# A helical minibinder against a nucleotidyl transferase domain protein

The starting design is an 89-residue minibinder that rests its first and fourth helices against a polymerase nucleotidyl transferase domain-containing protein from unclassified Betaproteobacteria.

Target sequence: MRAQVLAQKPLLRAVAARHGVRSLALFGSAARGEARAASDLDFLVELEEGRSLVDLVGVKQDLEALFGRPVDAFTRASLRPEVRAAARADLVRII

Starting binder sequence: SRRRRRLIREKLEILIPMAERWAENQAGGKKLKKIAKLGEDYLNGKKSAEEVKKELEKLKKEAKGNSPPDENVREFASSFAELIDAFEQ

Computed backbone of the complex, before any changes:
Amino acid sequence: MRAQVLAQKPLLRAVAARHGVRSLALFGSAARGEARAASDLDFLVELEEGRSLVDLVGVKQDLEALFGRPVDAFTRASLRPEVRAAARADLVRII
Amino acid sequence: SRRRRRLIREKLEILIPMAERWAENQAGGKKLKKIAKLGEDYLNGKKSAEEVKKELEKLKKEAKGNSPPDENVREFASSFAELIDAFEQ
């Protein structure tokens, strides 16, 4: 799954440009290469200044359409500190 | 148009459970739960756009801090108001 996500970098850049995404990283089981077929893909999203959670919803929708499976989009503010620290160890930066 | 309104409604339907999930994961919980309920009441026709936006503004004013709990409340309140305004157009 990780390689499949990275193979889509050009389309991921288009999603980021559309919604004002400063950085995009895969984390969790998919980033570790442990994702199961039914697992959500977890993305950590940093939005450009002036963007809103409406843009975060748009990112989730576009990524779900791209990958054909459930996507969770998070910001640092949405993650508990211990989850944020664990995610940092697993990040596969895309943008 | 009918397609535009459908797409905006879909975003509202995603933002509601997102607020509930963030409420469960950390601070801002009571206010985020109220915001999610306001979104539900709007979509179910139980409250008007005017009523919901008034309550969102009140919650936003109460959330004055510079930490994620209050920032999340302000961001959700603003984002719901944005989508409601777009849906009403």

On binder helix 1, Lys11, Ile14, Met18 and Trp22 follow a target helix that presents Leu56, Val57, Lys60 and Gln61. On helix 4, Glu75, Phe76, Ser79, Glu82 and Leu83 gather around the beginning of that helix, at target Ser52, Leu53 and Val54. From a binder loop, Gln26 hydrogen-bonds to the backbone of target Ala77.

All structures and changes in binding described here are predictions, not measurements. Each design makes a swap in the parent sequence, meaning the best binder up to that point.

## 1. p.Met18Arg

The binder bearing p.Met18Arg is predicted to underperform the parent sequence by a wide margin. Met18, on helix 1, lies against target Leu56, whereas the arginine variant cannot be placed on the target with confidence. There are thus no new contacts to interpret, but a charged group is probably a poor replacement for a nonpolar one beside leucine. Methionine stays.

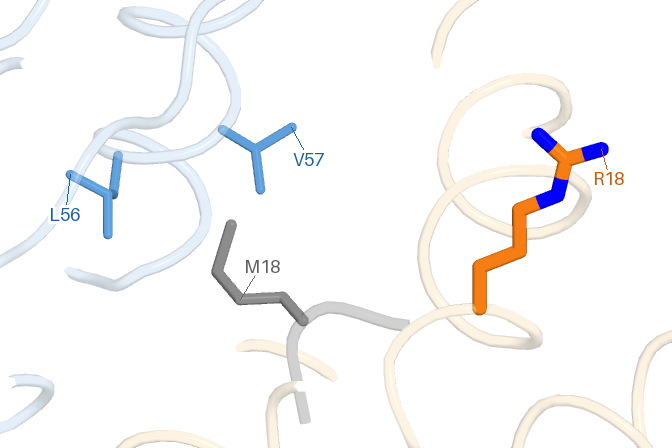
The p.Met18Arg variant is laid onto the parent pose near target Leu56 and Val57, with the old side chain gray, the new one orange and target residues blue. In every panel, a dashed line is a polar contact in that particular model; the text goes by what most predictions agree on, which may be fewer bonds.

## 2. p.Ile14Met

As for p.Ile14Met, the binder ends up binding far worse in the prediction. Methionine meets the same target residues as isoleucine, Val57, Lys60 and Gln61, and binder Met18 and Arg21 even gain contacts. However, hydrogen bonds disappear between binder Gln26, Ser79 and Glu82 and their respective target partners, Ala77, Leu53 and Ser52. The longer side chain may shift how the whole binder sits, and the swap is dropped.

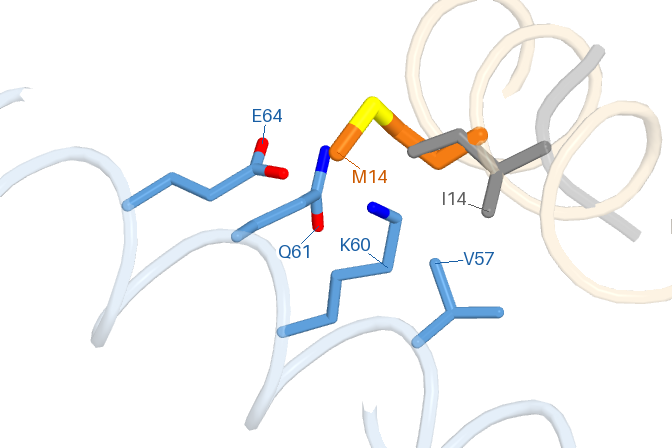
The p.Ile14Met swap is shown with target Val57, Lys60, Gln61 and Glu64.

## 3. p.Leu15Lys

From what the model says, p.Leu15Lys likely diminishes binding greatly. Leu15 on helix 1 only grazes target Leu53 and Val57, yet with lysine no reliable bound arrangement emerges. A charge may be costly so close to these nonpolar groups, or leucine may support the binder's own fold. The parent sequence is unchanged.

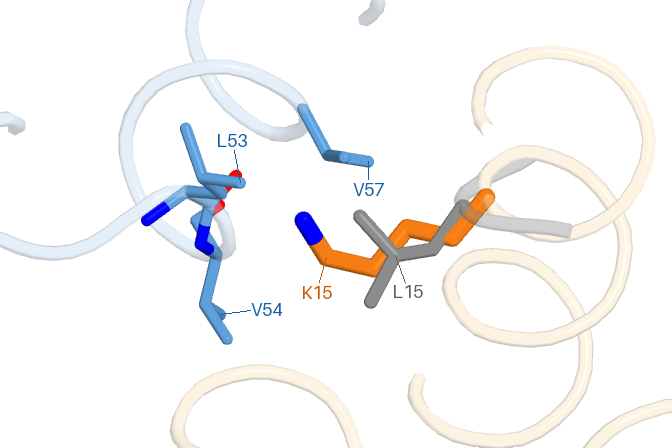
The p.Leu15Lys variant is laid onto the parent pose beside target Leu53, Val54 and Val57.

## 4. p.Lys11Tyr

If p.Lys11Tyr is applied to the binder, binding is expected to go down sharply. Lys11 leans on target Val57 and hydrogen-bonds to target Gln61. Tyrosine spreads over target Val54, Val57 and Gly58 but gives up that bond, and those made by binder Gln26, Ser79 and Glu82 vanish too. Added contacts, including some from binder Trp22 and Pro68, apparently cannot repay the polar losses, so lysine remains.

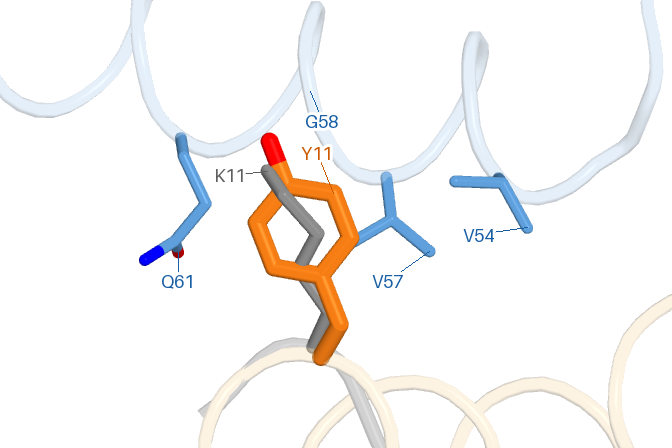
The p.Lys11Tyr swap is shown with target Val54, Val57, Gly58 and Gln61.

## 5. p.Ser79Thr

The binder bearing p.Ser79Thr underperforms the parent sequence in the prediction. Ser79, on helix 4, hydrogen-bonds to the backbone of target Leu53, in the first turn of a helix, where amide groups often lack partners. Threonine touches that leucine without forming the bond, while binder Glu82 and Leu83 lose their hold on the target. Although the hydroxyl survives, the extra methyl group may spoil its approach. Serine is retained.

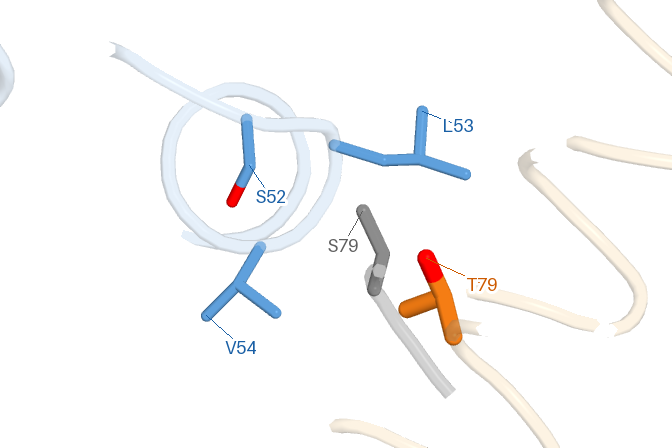
The p.Ser79Thr swap is shown with target Ser52, Leu53 and Val54.

## 6. p.Leu83Tyr

With p.Leu83Tyr, the binder ends up with much weaker predicted binding. Either side chain reaches from helix 4 to target Val54, but the tyrosine design lacks the hydrogen bonds of binder Gln26, Ser79 and Glu82. Binder Leu15 and Met18 meanwhile gain contacts, suggesting that the bulky ring tilts the binder away from its polar anchors. The swap is set aside.

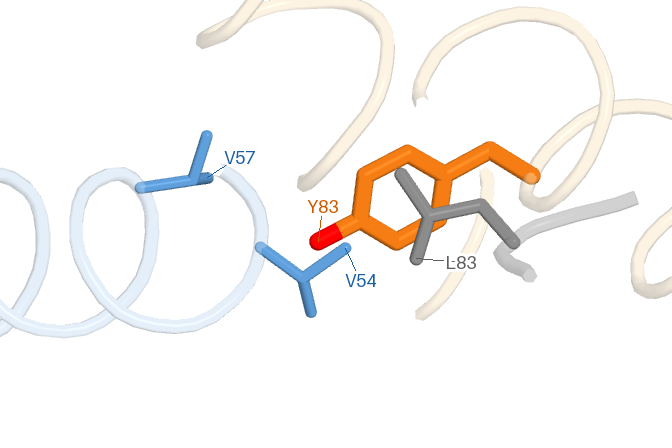
The p.Leu83Tyr swap is shown with target Val54 and Val57.

## 7. p.Ser79Ile

According to the model, p.Ser79Ile likely diminishes binding severely. Isoleucine rests against target Leu53 and Val54 but has no hydroxyl to offer the backbone there, and binder Gln26 and Glu82 also lose their hydrogen bonds. New contacts from binder Met18 and Arg21 do not appear to compensate. Taken with threonine, this suggests that position 79 needs to be both small and polar. Serine again stays.

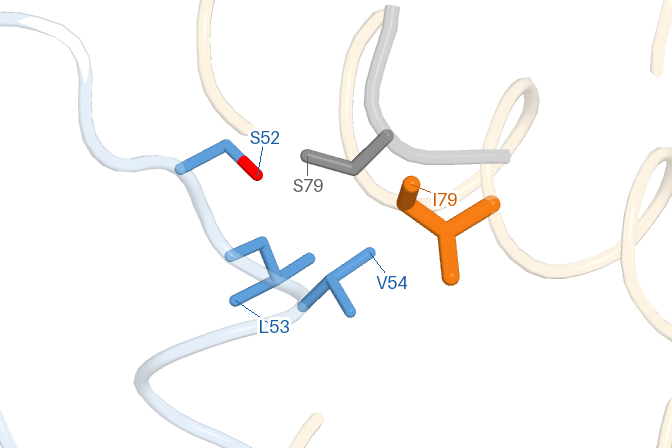
The p.Ser79Ile swap is shown with target Ser52, Leu53 and Val54.

## 8. p.Pro68Asp

If p.Pro68Asp is applied, binding is predicted to go up. Pro68, near the start of helix 4, only brushes target Ala77. Aspartate settles against that alanine and forms a salt bridge with target Arg84. Binder Asn72 also comes to touch target Ala77, and binder Trp22 and Ser79 close in on target Leu53. Pairing with a previously unused positive charge plausibly explains the gain. This design becomes the parent sequence.

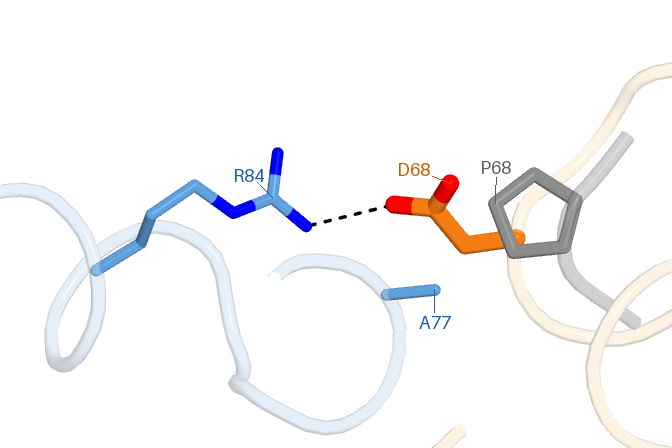
The p.Pro68Asp swap is shown with target Ala77 and Arg84.

## 9. p.Gln26Leu

The binder bearing p.Gln26Leu is predicted to perform like the parent sequence. In that parent, the loop residue Gln26 hydrogen-bonds to the backbone of target Ala77 and Ser78, while leucine finds no lasting partner. These bonds seem to contribute little, perhaps because water can replace them easily. Their loss alone is therefore unlikely to explain the earlier setbacks. Glutamine is kept.

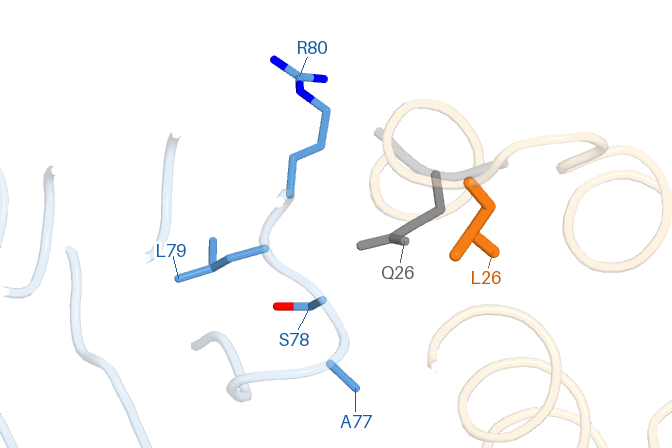
The p.Gln26Leu swap is shown with target Ala77, Ser78, Leu79 and Arg80.

## 10. p.Glu10Val

As for p.Glu10Val, the modelled binder ends up binding about as well as before. Glutamate and valine alike only skim target Gln61 from helix 1. The position appears too peripheral for the loss of charge to matter, and the swap is not carried forward.

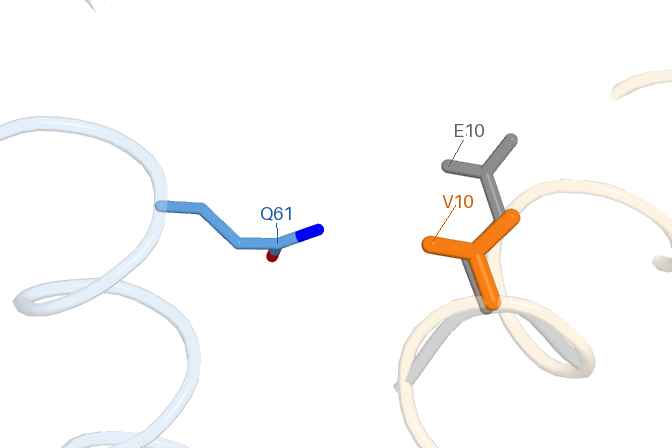
The p.Glu10Val swap is shown with target Gln61.

## 11. p.Glu75Leu

From what the model says, p.Glu75Leu likely has little effect on binding. Both side chains lie against target Leu53 from helix 4. Leucine might seem the more natural partner, but the methylene groups of glutamate may already supply the nonpolar surface this contact needs. The parent sequence keeps glutamate.

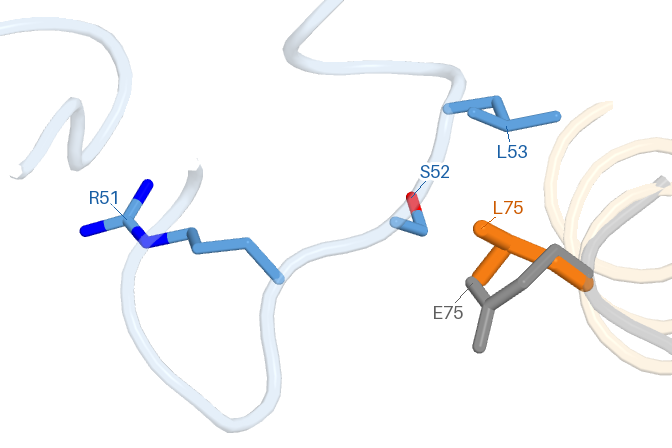
The p.Glu75Leu swap is shown with target Arg51, Ser52 and Leu53.

## 12. p.Trp22Met

If p.Trp22Met is applied, binding is expected to stay roughly flat. In the parent sequence, Trp22 on helix 1 spans target Leu53, Leu56, Thr75 and Ser78. Methionine retains only the serine contact, while binder Asn25 newly reaches target Arg80. Either the large ring contributes less than its footprint suggests, or the new contact offsets its removal. Methionine is not adopted.

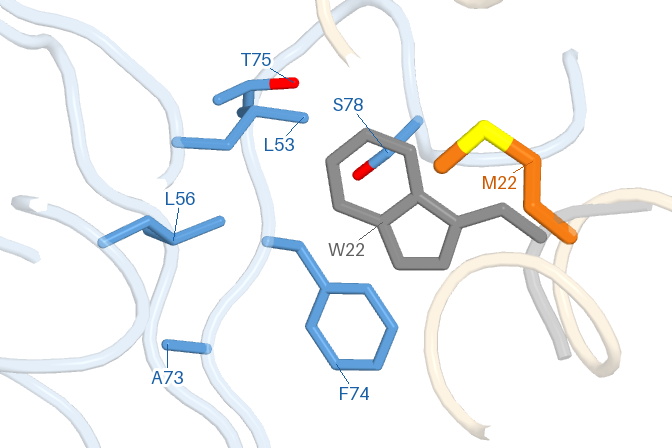
The p.Trp22Met swap is shown with target Leu53, Leu56, Ala73, Phe74, Thr75 and Ser78.

## 13. p.Trp22Val

The binder bearing p.Trp22Val is predicted to outperform the parent sequence. Like methionine, valine touches only target Ser78, and binder Asn25 again meets target Arg80. This time, binder Arg21 also reaches target Phe74, and binder Glu71 reaches target Ala77. A short side chain may let its neighbours approach more closely than either tryptophan or methionine allows. This design, carrying Val22 along with Asp68, becomes the parent sequence.

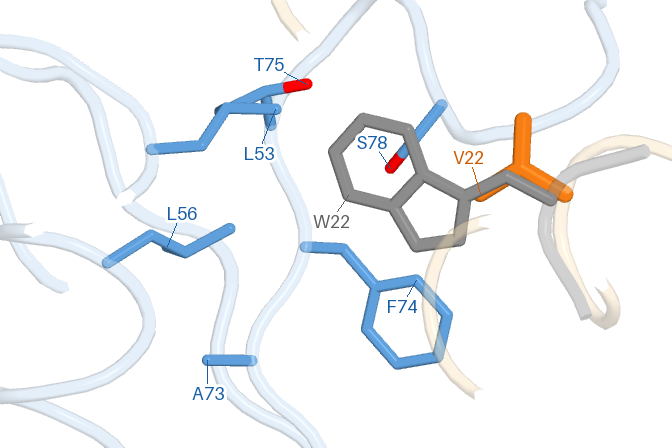
The p.Trp22Val swap is shown with target Leu53, Leu56, Ala73, Phe74, Thr75 and Ser78.

## 14. p.Phe76Trp

As for p.Phe76Trp, the binder ends up binding worse in the prediction. Either aromatic ring sits against target Leu53 from helix 4, and nothing changes elsewhere, so the contacts do not explain the decline. The larger indole may simply fit less comfortably. Phenylalanine stays.

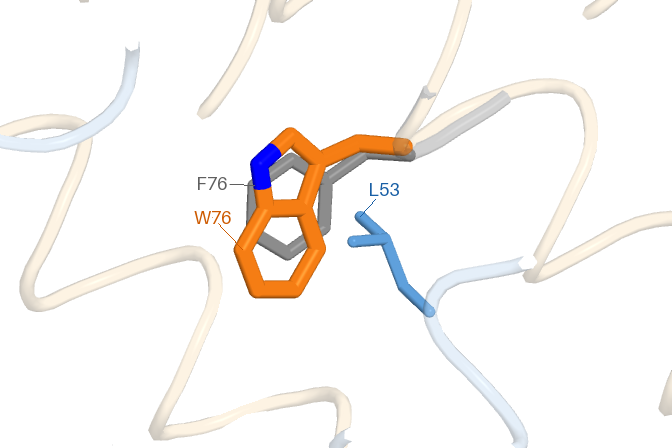
The p.Phe76Trp swap is shown with target Leu53.

## 15. p.Ile14Val

The model indicates that p.Ile14Val likely leaves binding about the same. Valine preserves the contacts with target Val57 and Lys60 and gives up the one with target Gln61. Set beside the methionine result, this suggests that a compact, branched shape matters more here than reach. Isoleucine remains in the parent sequence.

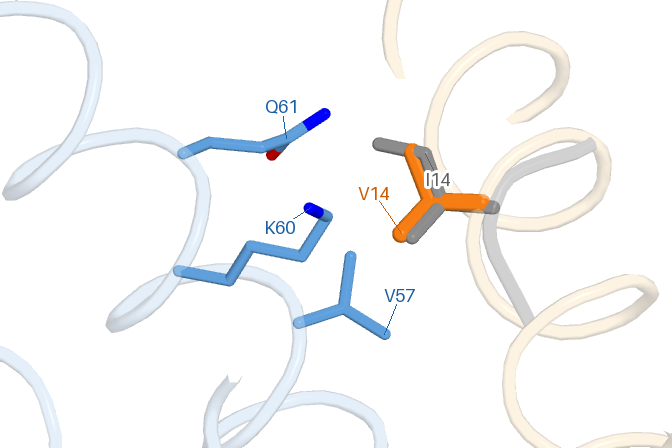
The p.Ile14Val swap is shown with target Val57, Lys60 and Gln61.

## 16. p.Asp68Glu

If p.Asp68Glu is applied, predicted binding stays essentially flat. In the current parent sequence, Asp68 forms salt bridges with target Arg76 and Arg84 and touches target Ala77. Glutamate reproduces all of this, probably because the flexible arginines can accommodate its extra length. Aspartate is kept.

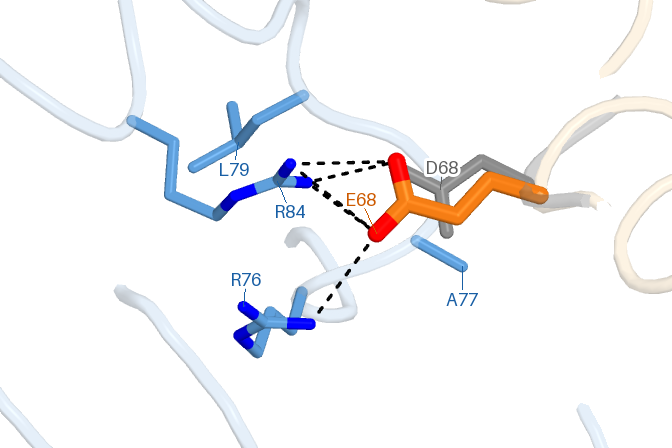
The p.Asp68Glu swap is shown with target Arg76, Ala77, Leu79 and Arg84.

## 17. p.Asn72Gly

The binder bearing p.Asn72Gly is predicted to underperform the parent sequence. Asn72 nestles against target Ala77 and hydrogen-bonds to its backbone, whereas glycine makes no persistent contact. Binder Gln26 picks up a bond to that same backbone, apparently without making good the loss. Glycine may also loosen helix 4. The swap is dropped.

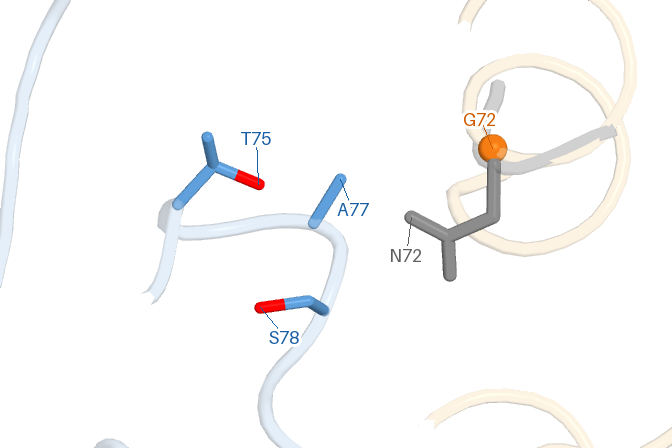
The p.Asn72Gly swap is shown with target Thr75, Ala77 and Ser78.

## The final design and what the target wants

The best binder overall is design 13, p.Trp22Val/p.Pro68Asp, which is predicted to bind far better than the starting design and has a confidently modelled interface.

Final binder sequence: SRRRRRLIREKLEILIPMAERVAENQAGGKKLKKIAKLGEDYLNGKKSAEEVKKELEKLKKEAKGNSDPDENVREFASSFAELIDAFEQ

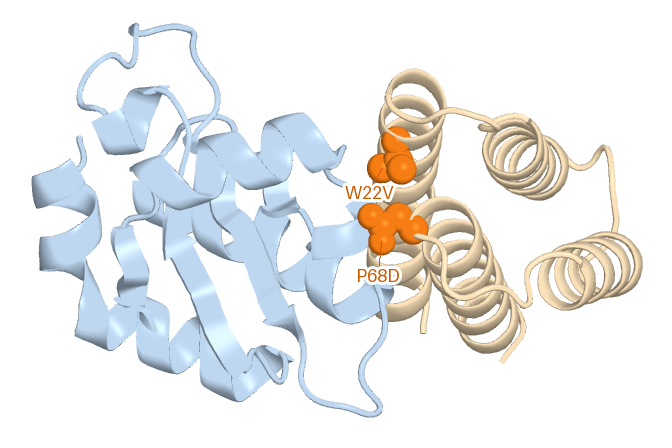
The whole final complex shows the target in pale blue and the binder in pale orange, with the p.Trp22Val/p.Pro68Asp side chains as orange spheres.

The predictions favor a close nonpolar fit around target Leu53, Val54 and Val57. Suitable binder residues are isoleucine or valine at 14, leucine at 15 and 83, and phenylalanine at 76, with methionine retained nearby at 18. Hydrogen bonds appear to hold this patch in register, running from binder Lys11 to target Gln61, from the small binder Ser79 to the backbone of target Leu53, and from binder Glu82 to target Ser52.

Around target Ala77, the predictions favor an acidic side chain at binder position 68, facing target Arg76 and Arg84, together with asparagine at 72 and a compact valine at 22. In that arrangement, binder Glu71 forms a salt bridge with target Arg76, and binder Arg21 pairs with target Asp72. Binder positions 10, 26 and 75 tolerate the nonpolar replacements tried, without benefit.

The predictions argue against positive charge at binder positions 15 and 18, tyrosine at 11, glycine at 72, and longer or bulkier side chains at 14, 76, 79 and 83. On this surface, added bulk often comes at the cost of hydrogen bonds elsewhere in the interface.